Interviewer: What is the target, and where does the antibody Fv sit on it?

Designer: It is a YbjN domain-containing protein from Bacteroidales. The modelled site is a largely helical face and a neighbouring loop. All structures and binding outcomes here are computed, with no experimental backing.

Interviewer: The target sequence is: MRQEEIVNEIIKKCGNAEIIPSMGWHFMYNGRNFFYITGKDDGMIRFCIPHLVKADGYDVTQLSEAINDTNRSVKFIKVVKLDCGSVSLNYDHKTSPDETAADIVSHIITALDFASAYLLNKLKRK

The starting Fv is: VH: QVQLQESGPGLVKPSQTLSLTCSFSGFKLTTDFVGVGWIRQPSGKGLEWLAHILYDDDKSYNPSLKSRLTISKDTSKNQVSLKITSVTAADTAVYFCAHITIIPYYFDYWGQGTLVTVSS VL: DIQMTQSTSSLSASVGDRVTITCRASQSIAKGLNWYQQKPGKAVKLLIYYASNLHSGVPSRFSGSGSGTDYTLTISSLQQEDFATYFCQQGYNPSTTFGQGTKLEIK

Backbone model:
């Protein structure tokens, strides 16, 4: 599966993509920053939503429970608190020989968007 | 092509256990990251989700029925089974099984349904 | 549990009309809302997943929108074959729930 095929599917779904040298591709979807991280093509594709929230805006226990709940409830998504205090979401996909960019890219973007909204809902006080 | 077919007893007496089988083709509950769910519909009424089971054996049950439901899979036979214990007339319905895509959970392919009547 | 409410149980319209069916969740479901069509004697069909994505093979006259608690299914130009009952369903929680359905009658 080639980068061009993946980027074409990003543009088809989201209407935009901008190359970021040495990193990959940036695109906007539903008001959020997404990245397709390029690197060694060893059968793995990474998409992410960086910096969804900052940890210092939340109670430590509340944030930890919301992250754990999201990781348990939304398959394939990894929610991580980075050393800088930023909370980011990642989707790492192991490619299969018979799948195409059309099979996976829309799903990955949808999954990250859903997981971000899921986490934010869990962080709401009501 | 994804296909699912329900099979069941047609008629079950009150207090007995209802056993249903979903036979499917066009996907695998091992290597495909999907699930199979059960939904029922009493005559003239809406859809009620009962249970589902995912590729990794993760299971979810309707909370109002959970004590009476058991879902399982036989991945070698491409089958999912549902048992409902202690049935009453309220369990009379058409029972569907459906393929699940996760994130979010949605039922993208359905069987035709099988009628189960609970009667003496 | 997340309750899904379709406030209109039955709706009549003519061929060519624009039809809107609404669904409300008891809490935010983060666009984890799906739409289904059921015709008498036929299998249930997925129309829309994740609020606005058209399922494969579904005519483009169907569309979905909404966020948070309020969602809509729209048929831009009603056809004779669209006579059916329409259900919403939340897939936000693994413990999923359906709305009670909206029966669309064509005159």

Antibody residues are marked HC or LC, for heavy or light chain, and numbered sequentially along each. Unmarked residues are the target's.

LC Tyr92 rests against Phe114 and Tyr118. Does LC Tyr92His hurt binding?

Designer: Yes, predicted binding suffers badly, and no reliable pose emerges. The smaller, more polar histidine probably covers those aromatic rings poorly.

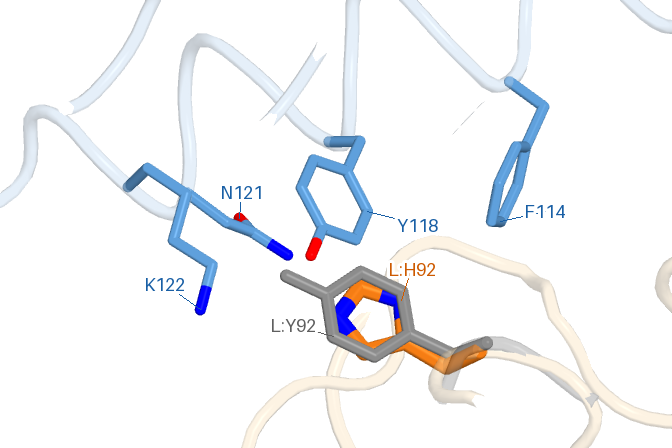
LC Tyr92His overlaid on the earlier pose near Phe114, Tyr118 and Asn121, with the old side chain gray, the new orange and target residues blue. In every panel, a dashed line is a polar contact in that particular model; the text counts only contacts that most of the models share.

Interviewer: HC Phe33 touches Phe76, and LC Lys31 forms a salt bridge with Asp113. How does HC Phe33Tyr + LC Lys31Arg rank?

Designer: Above the start in predicted binding, so it becomes the reference, the design that further mutations build on. Both contacts persist, although LC Arg31 lies near the target's like-charged Arg32. The contacts don't explain the gain, and neither mutation can take sole credit.

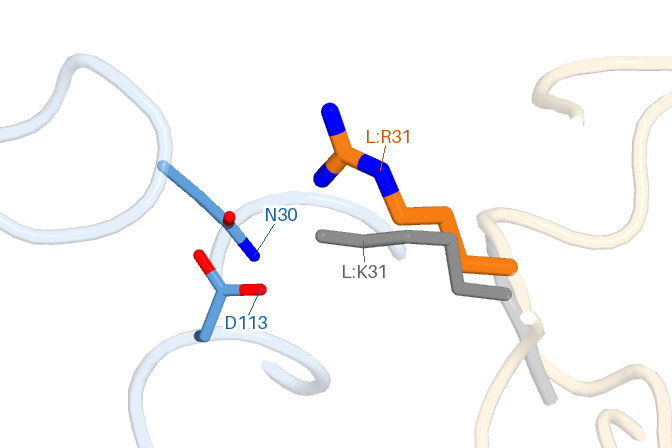
LC Lys31Arg beside target Asn30 and Asp113.

Interviewer: LC Ala30 sits against Ala117. Would LC Ala30Trp disrupt binding?

Designer: Yes, severely, in the prediction. The complex has no dependable arrangement, perhaps because an indole cannot fit where a methyl group meets the helix.

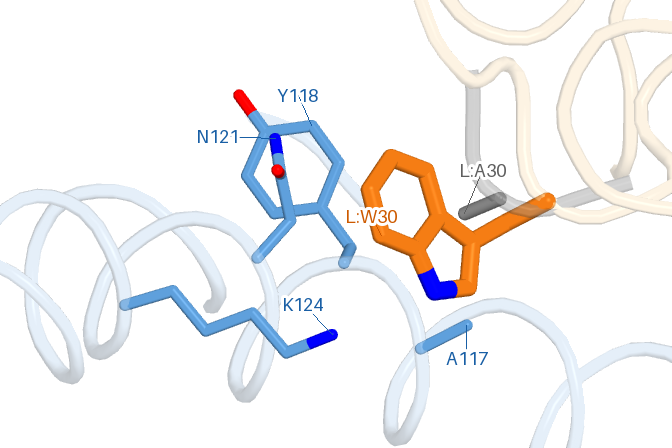
LC Ala30Trp with target Ala117, Tyr118 and Asn121.

Interviewer: HC Ile103 nestles among Val74, Lys75, Phe76, Ala111 and Phe114. Does HC Ile103Trp hurt?

Designer: Yes, modelled binding is far worse, with no trustworthy pose. Isoleucine spans the loop and helix, in a space that seems too tight for tryptophan.

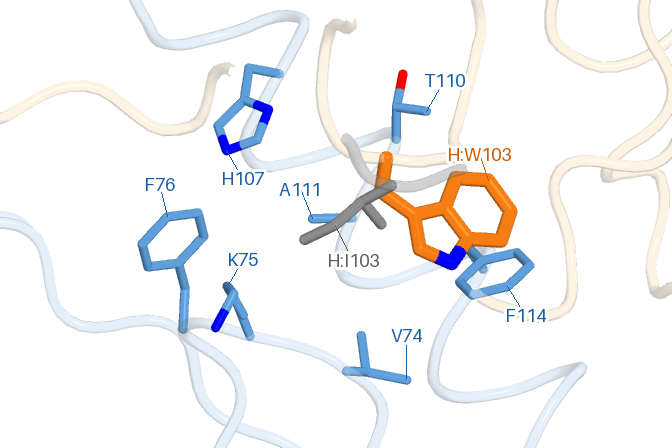
HC Ile103Trp overlaid on the earlier pose among target Val74, Phe76, Ala111 and Phe114.

Interviewer: LC Ser28 hydrogen-bonds to Asn121, while LC Ala30 touches Ala117. Where does LC Ser28Met + LC Ala30Val rank?

Designer: Far below the reference in predicted binding, and its placement is uncertain. Methionine gives up the hydroxyl and valine may crowd the helix; either could be responsible.

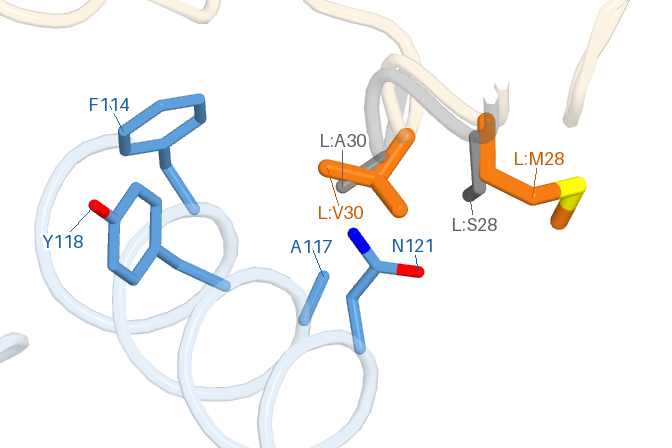
LC Ser28Met + LC Ala30Val near target Ala117 and Asn121.

Interviewer: HC Ile103 fills that space between loop and helix, and LC Asn53 grazes Lys13 and Tyr29. Would HC Ile103Phe + LC Asn53Thr disrupt binding?

Designer: Yes, computed binding falls sharply, without a convincing pose. As with tryptophan, an aromatic ring may fit poorly at HC 103, though the threonine could contribute.

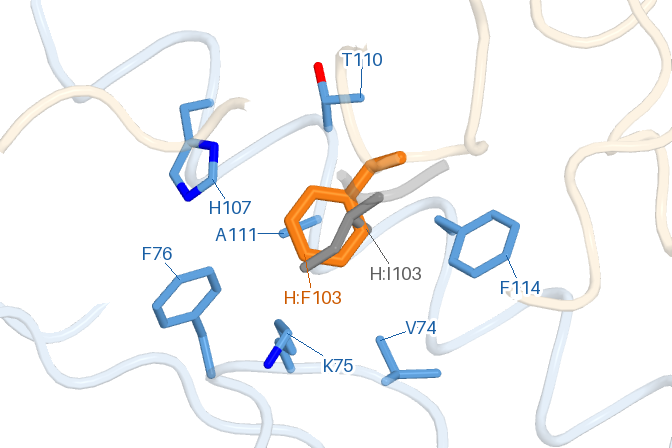
HC Ile103Phe among target Val74, Phe76, Ala111 and Phe114.

Interviewer: HC Thr101 makes no consistent target contact. Does HC Thr101Lys hurt?

Designer: No, it helps predicted binding, and this design becomes the reference. Lysine makes no lasting contact either, so the gain is unexplained. An effect on loop shape or overall charge is possible.

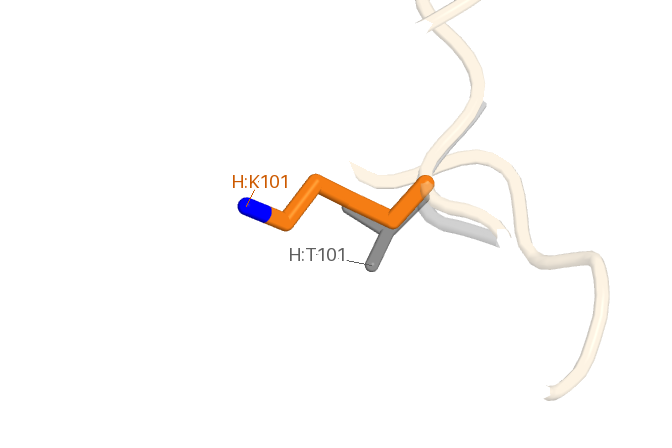
HC Thr101Lys, with no target residue close enough to draw.

Interviewer: LC Tyr50 lies against Thr110, Asp113 and Phe114, hydrogen-bonding to Asp113 and the Phe114 backbone. How does LC Tyr50Asn rank?

Designer: Below the reference in modelled binding. Asparagine keeps the Thr110 contact and a bond to Asp113 but loses Phe114. Although LC Tyr49 now meets Thr110, that apparently cannot replace the missing ring's broad coverage.

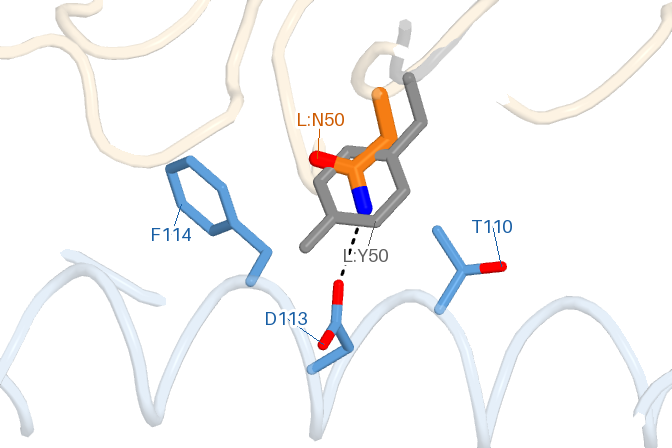
LC Tyr50Asn beside target Thr110, Asp113 and Phe114.

Interviewer: HC Asp32 has no regular partner on the target. Would HC Asp32Arg disrupt binding?

Designer: No, it enhances predicted binding and joins the reference. Arginine lies against Phe76, while HC Tyr33 shifts from Phe76 to His107. LC Tyr49 gains hydrogen bonds to Lys13 and Ser106, and HC Tyr55 and HC Ile102 release Lys75. A long cationic side chain plausibly suits an aromatic ring better than aspartate does, though the wider rearrangement may matter too.

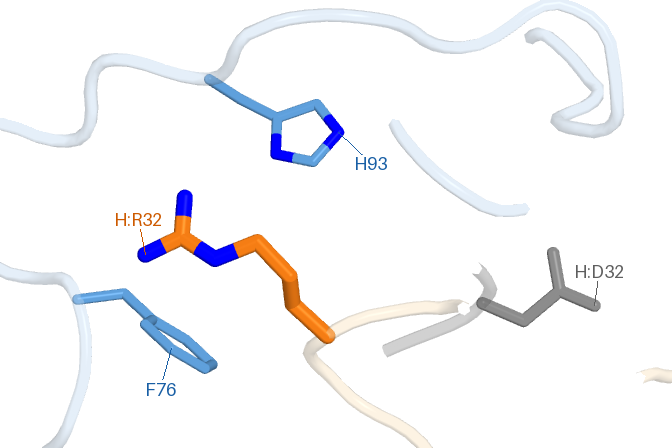
HC Asp32Arg near target Phe76 and His93, with the previous binder overlaid on the new pose.

Interviewer: HC Asp56 forms a salt bridge with Lys75, and LC Ser28 bonds to Asn121. Does HC Asp56Glu + LC Ser28Glu hurt?

Designer: No, predicted binding is essentially unchanged, so the reference stays. HC Glu56 loses the bridge, while LC Glu28 touches and hydrogen-bonds to Asn121, which LC Tyr92 no longer bonds to. New contacts, HC Ile102 with Lys75 and LC Ala30 with Phe114, may offset the losses.

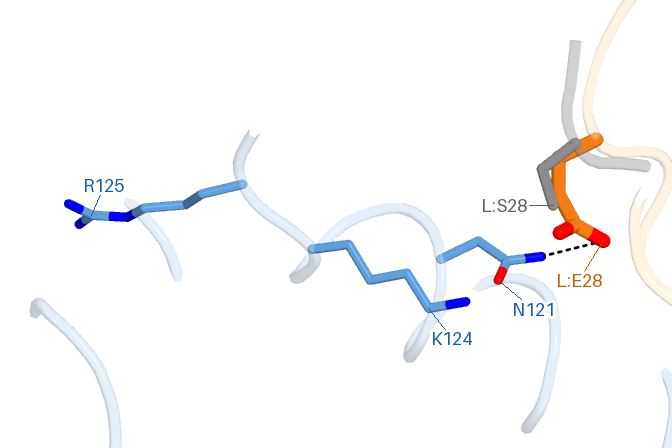
LC Ser28Glu near target Asn121, Lys124 and Arg125.

Interviewer: Where does LC Ser28Tyr rank, replacing that same partner of Asn121?

Designer: About level with the reference in computed binding, and it is not kept. Tyrosine leans on Asn121 and hydrogen-bonds to the Ala117 backbone. Other contacts come and go, with LC Ala30 trading Ala117 for Phe114, and the exchanges seem to balance.

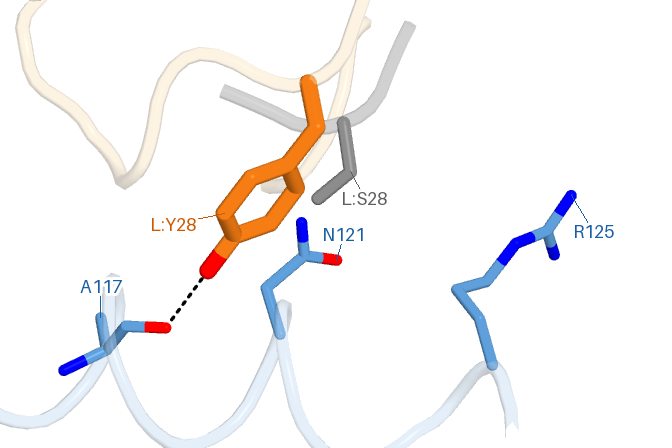
LC Ser28Tyr beside target Ala117, Asn121 and Arg125.

Interviewer: HC Pro104 touches Phe114, and the framework residue LC Tyr49 bonds to Lys13 and Ser106. Would HC Pro104Ala + LC Tyr49Phe disrupt binding?

Designer: Yes, the predicted loss is large. Neither replacement holds a target contact, HC Arg32 leaves Phe76, and HC Ile103 loses Val74 and Lys75. Phenylalanine lacks the bonding hydroxyl and alanine may loosen the antibody loop, but their effects cannot be separated.

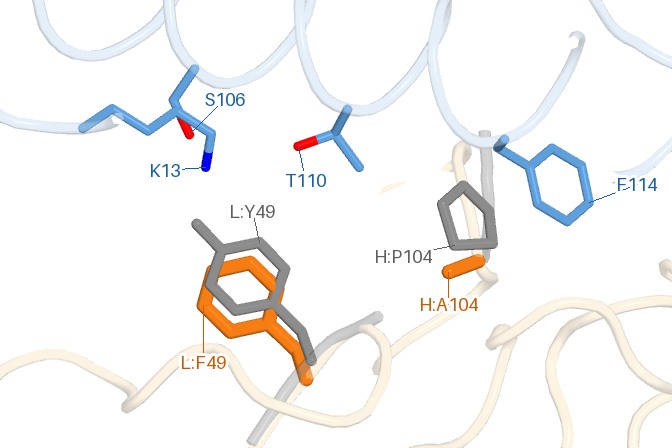
HC Pro104Ala + LC Tyr49Phe with target Lys13, Ser106, Thr110 and Phe114.

Interviewer: Does HC Pro104Met alone hurt, at that contact with Phe114?

Designer: Yes, it weakens modelled binding. Methionine reaches both Thr110 and Phe114, so lost packing is no explanation. Proline's backbone constraint may matter more than extra reach.

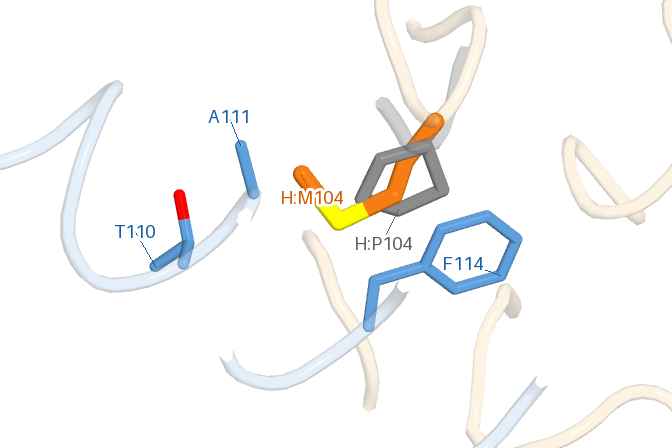
HC Pro104Met near target Thr110, Ala111 and Phe114.

Interviewer: In the reference, LC Asn53 hydrogen-bonds to Tyr29. How does LC Asn53Tyr rank?

Designer: Far below the reference in predicted binding. Tyrosine lies against Lys13 instead, LC Tyr49 loses its bonds to Lys13 and Ser106, and LC Tyr50 loses its bond to the Asp113 backbone. The bulky ring probably disturbs this polar network.

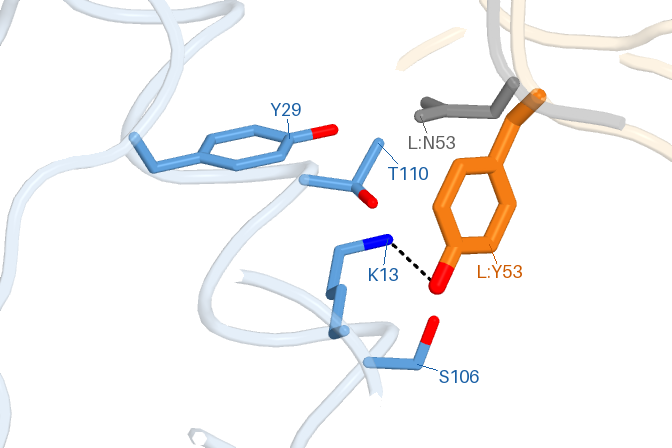
LC Asn53Tyr among target Lys13, Tyr29, Ser106 and Thr110.

Interviewer: Which design is best overall?

Designer: HC Asp32Arg + HC Phe33Tyr + HC Thr101Lys + LC Lys31Arg. Its predicted binding is far better than the start's, with a confidently modelled interface.

Its sequence is: VH: QVQLQESGPGLVKPSQTLSLTCSFSGFKLTTRYVGVGWIRQPSGKGLEWLAHILYDDDKSYNPSLKSRLTISKDTSKNQVSLKITSVTAADTAVYFCAHIKIIPYYFDYWGQGTLVTVSS VL: DIQMTQSTSSLSASVGDRVTITCRASQSIARGLNWYQQKPGKAVKLLIYYASNLHSGVPSRFSGSGSGTDYTLTISSLQQEDFATYFCQQGYNPSTTFGQGTKLEIK

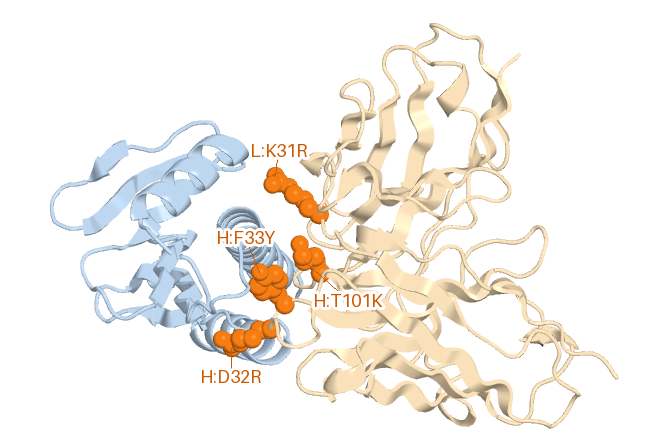
The final complex, with the target pale blue, the binder pale orange and side chains that differ from the start as orange spheres.

Interviewer: What does this target want from a binder?

Designer: The predictions favor a snug hydrophobic centre around Phe114: branched HC Ile103, rigid HC Pro104, and the aromatic LC Tyr50 and LC Tyr92. Around it, they favor HC Arg32 against Phe76, a positive LC 31 facing Asp113, and hydrogen bonds from LC Tyr49 and LC Asn53. Lysine is preferred to threonine at HC 101, without direct contact.

HC Asp56 and HC Asp58 pair with Lys75, though the former bridge appears replaceable, and LC 28 accommodates serine, tyrosine and apparently glutamate. The predictions argue against bulk at LC 30 or LC 53, aromatic rings at HC 103, replacing HC Pro104, and shrinking either central tyrosine.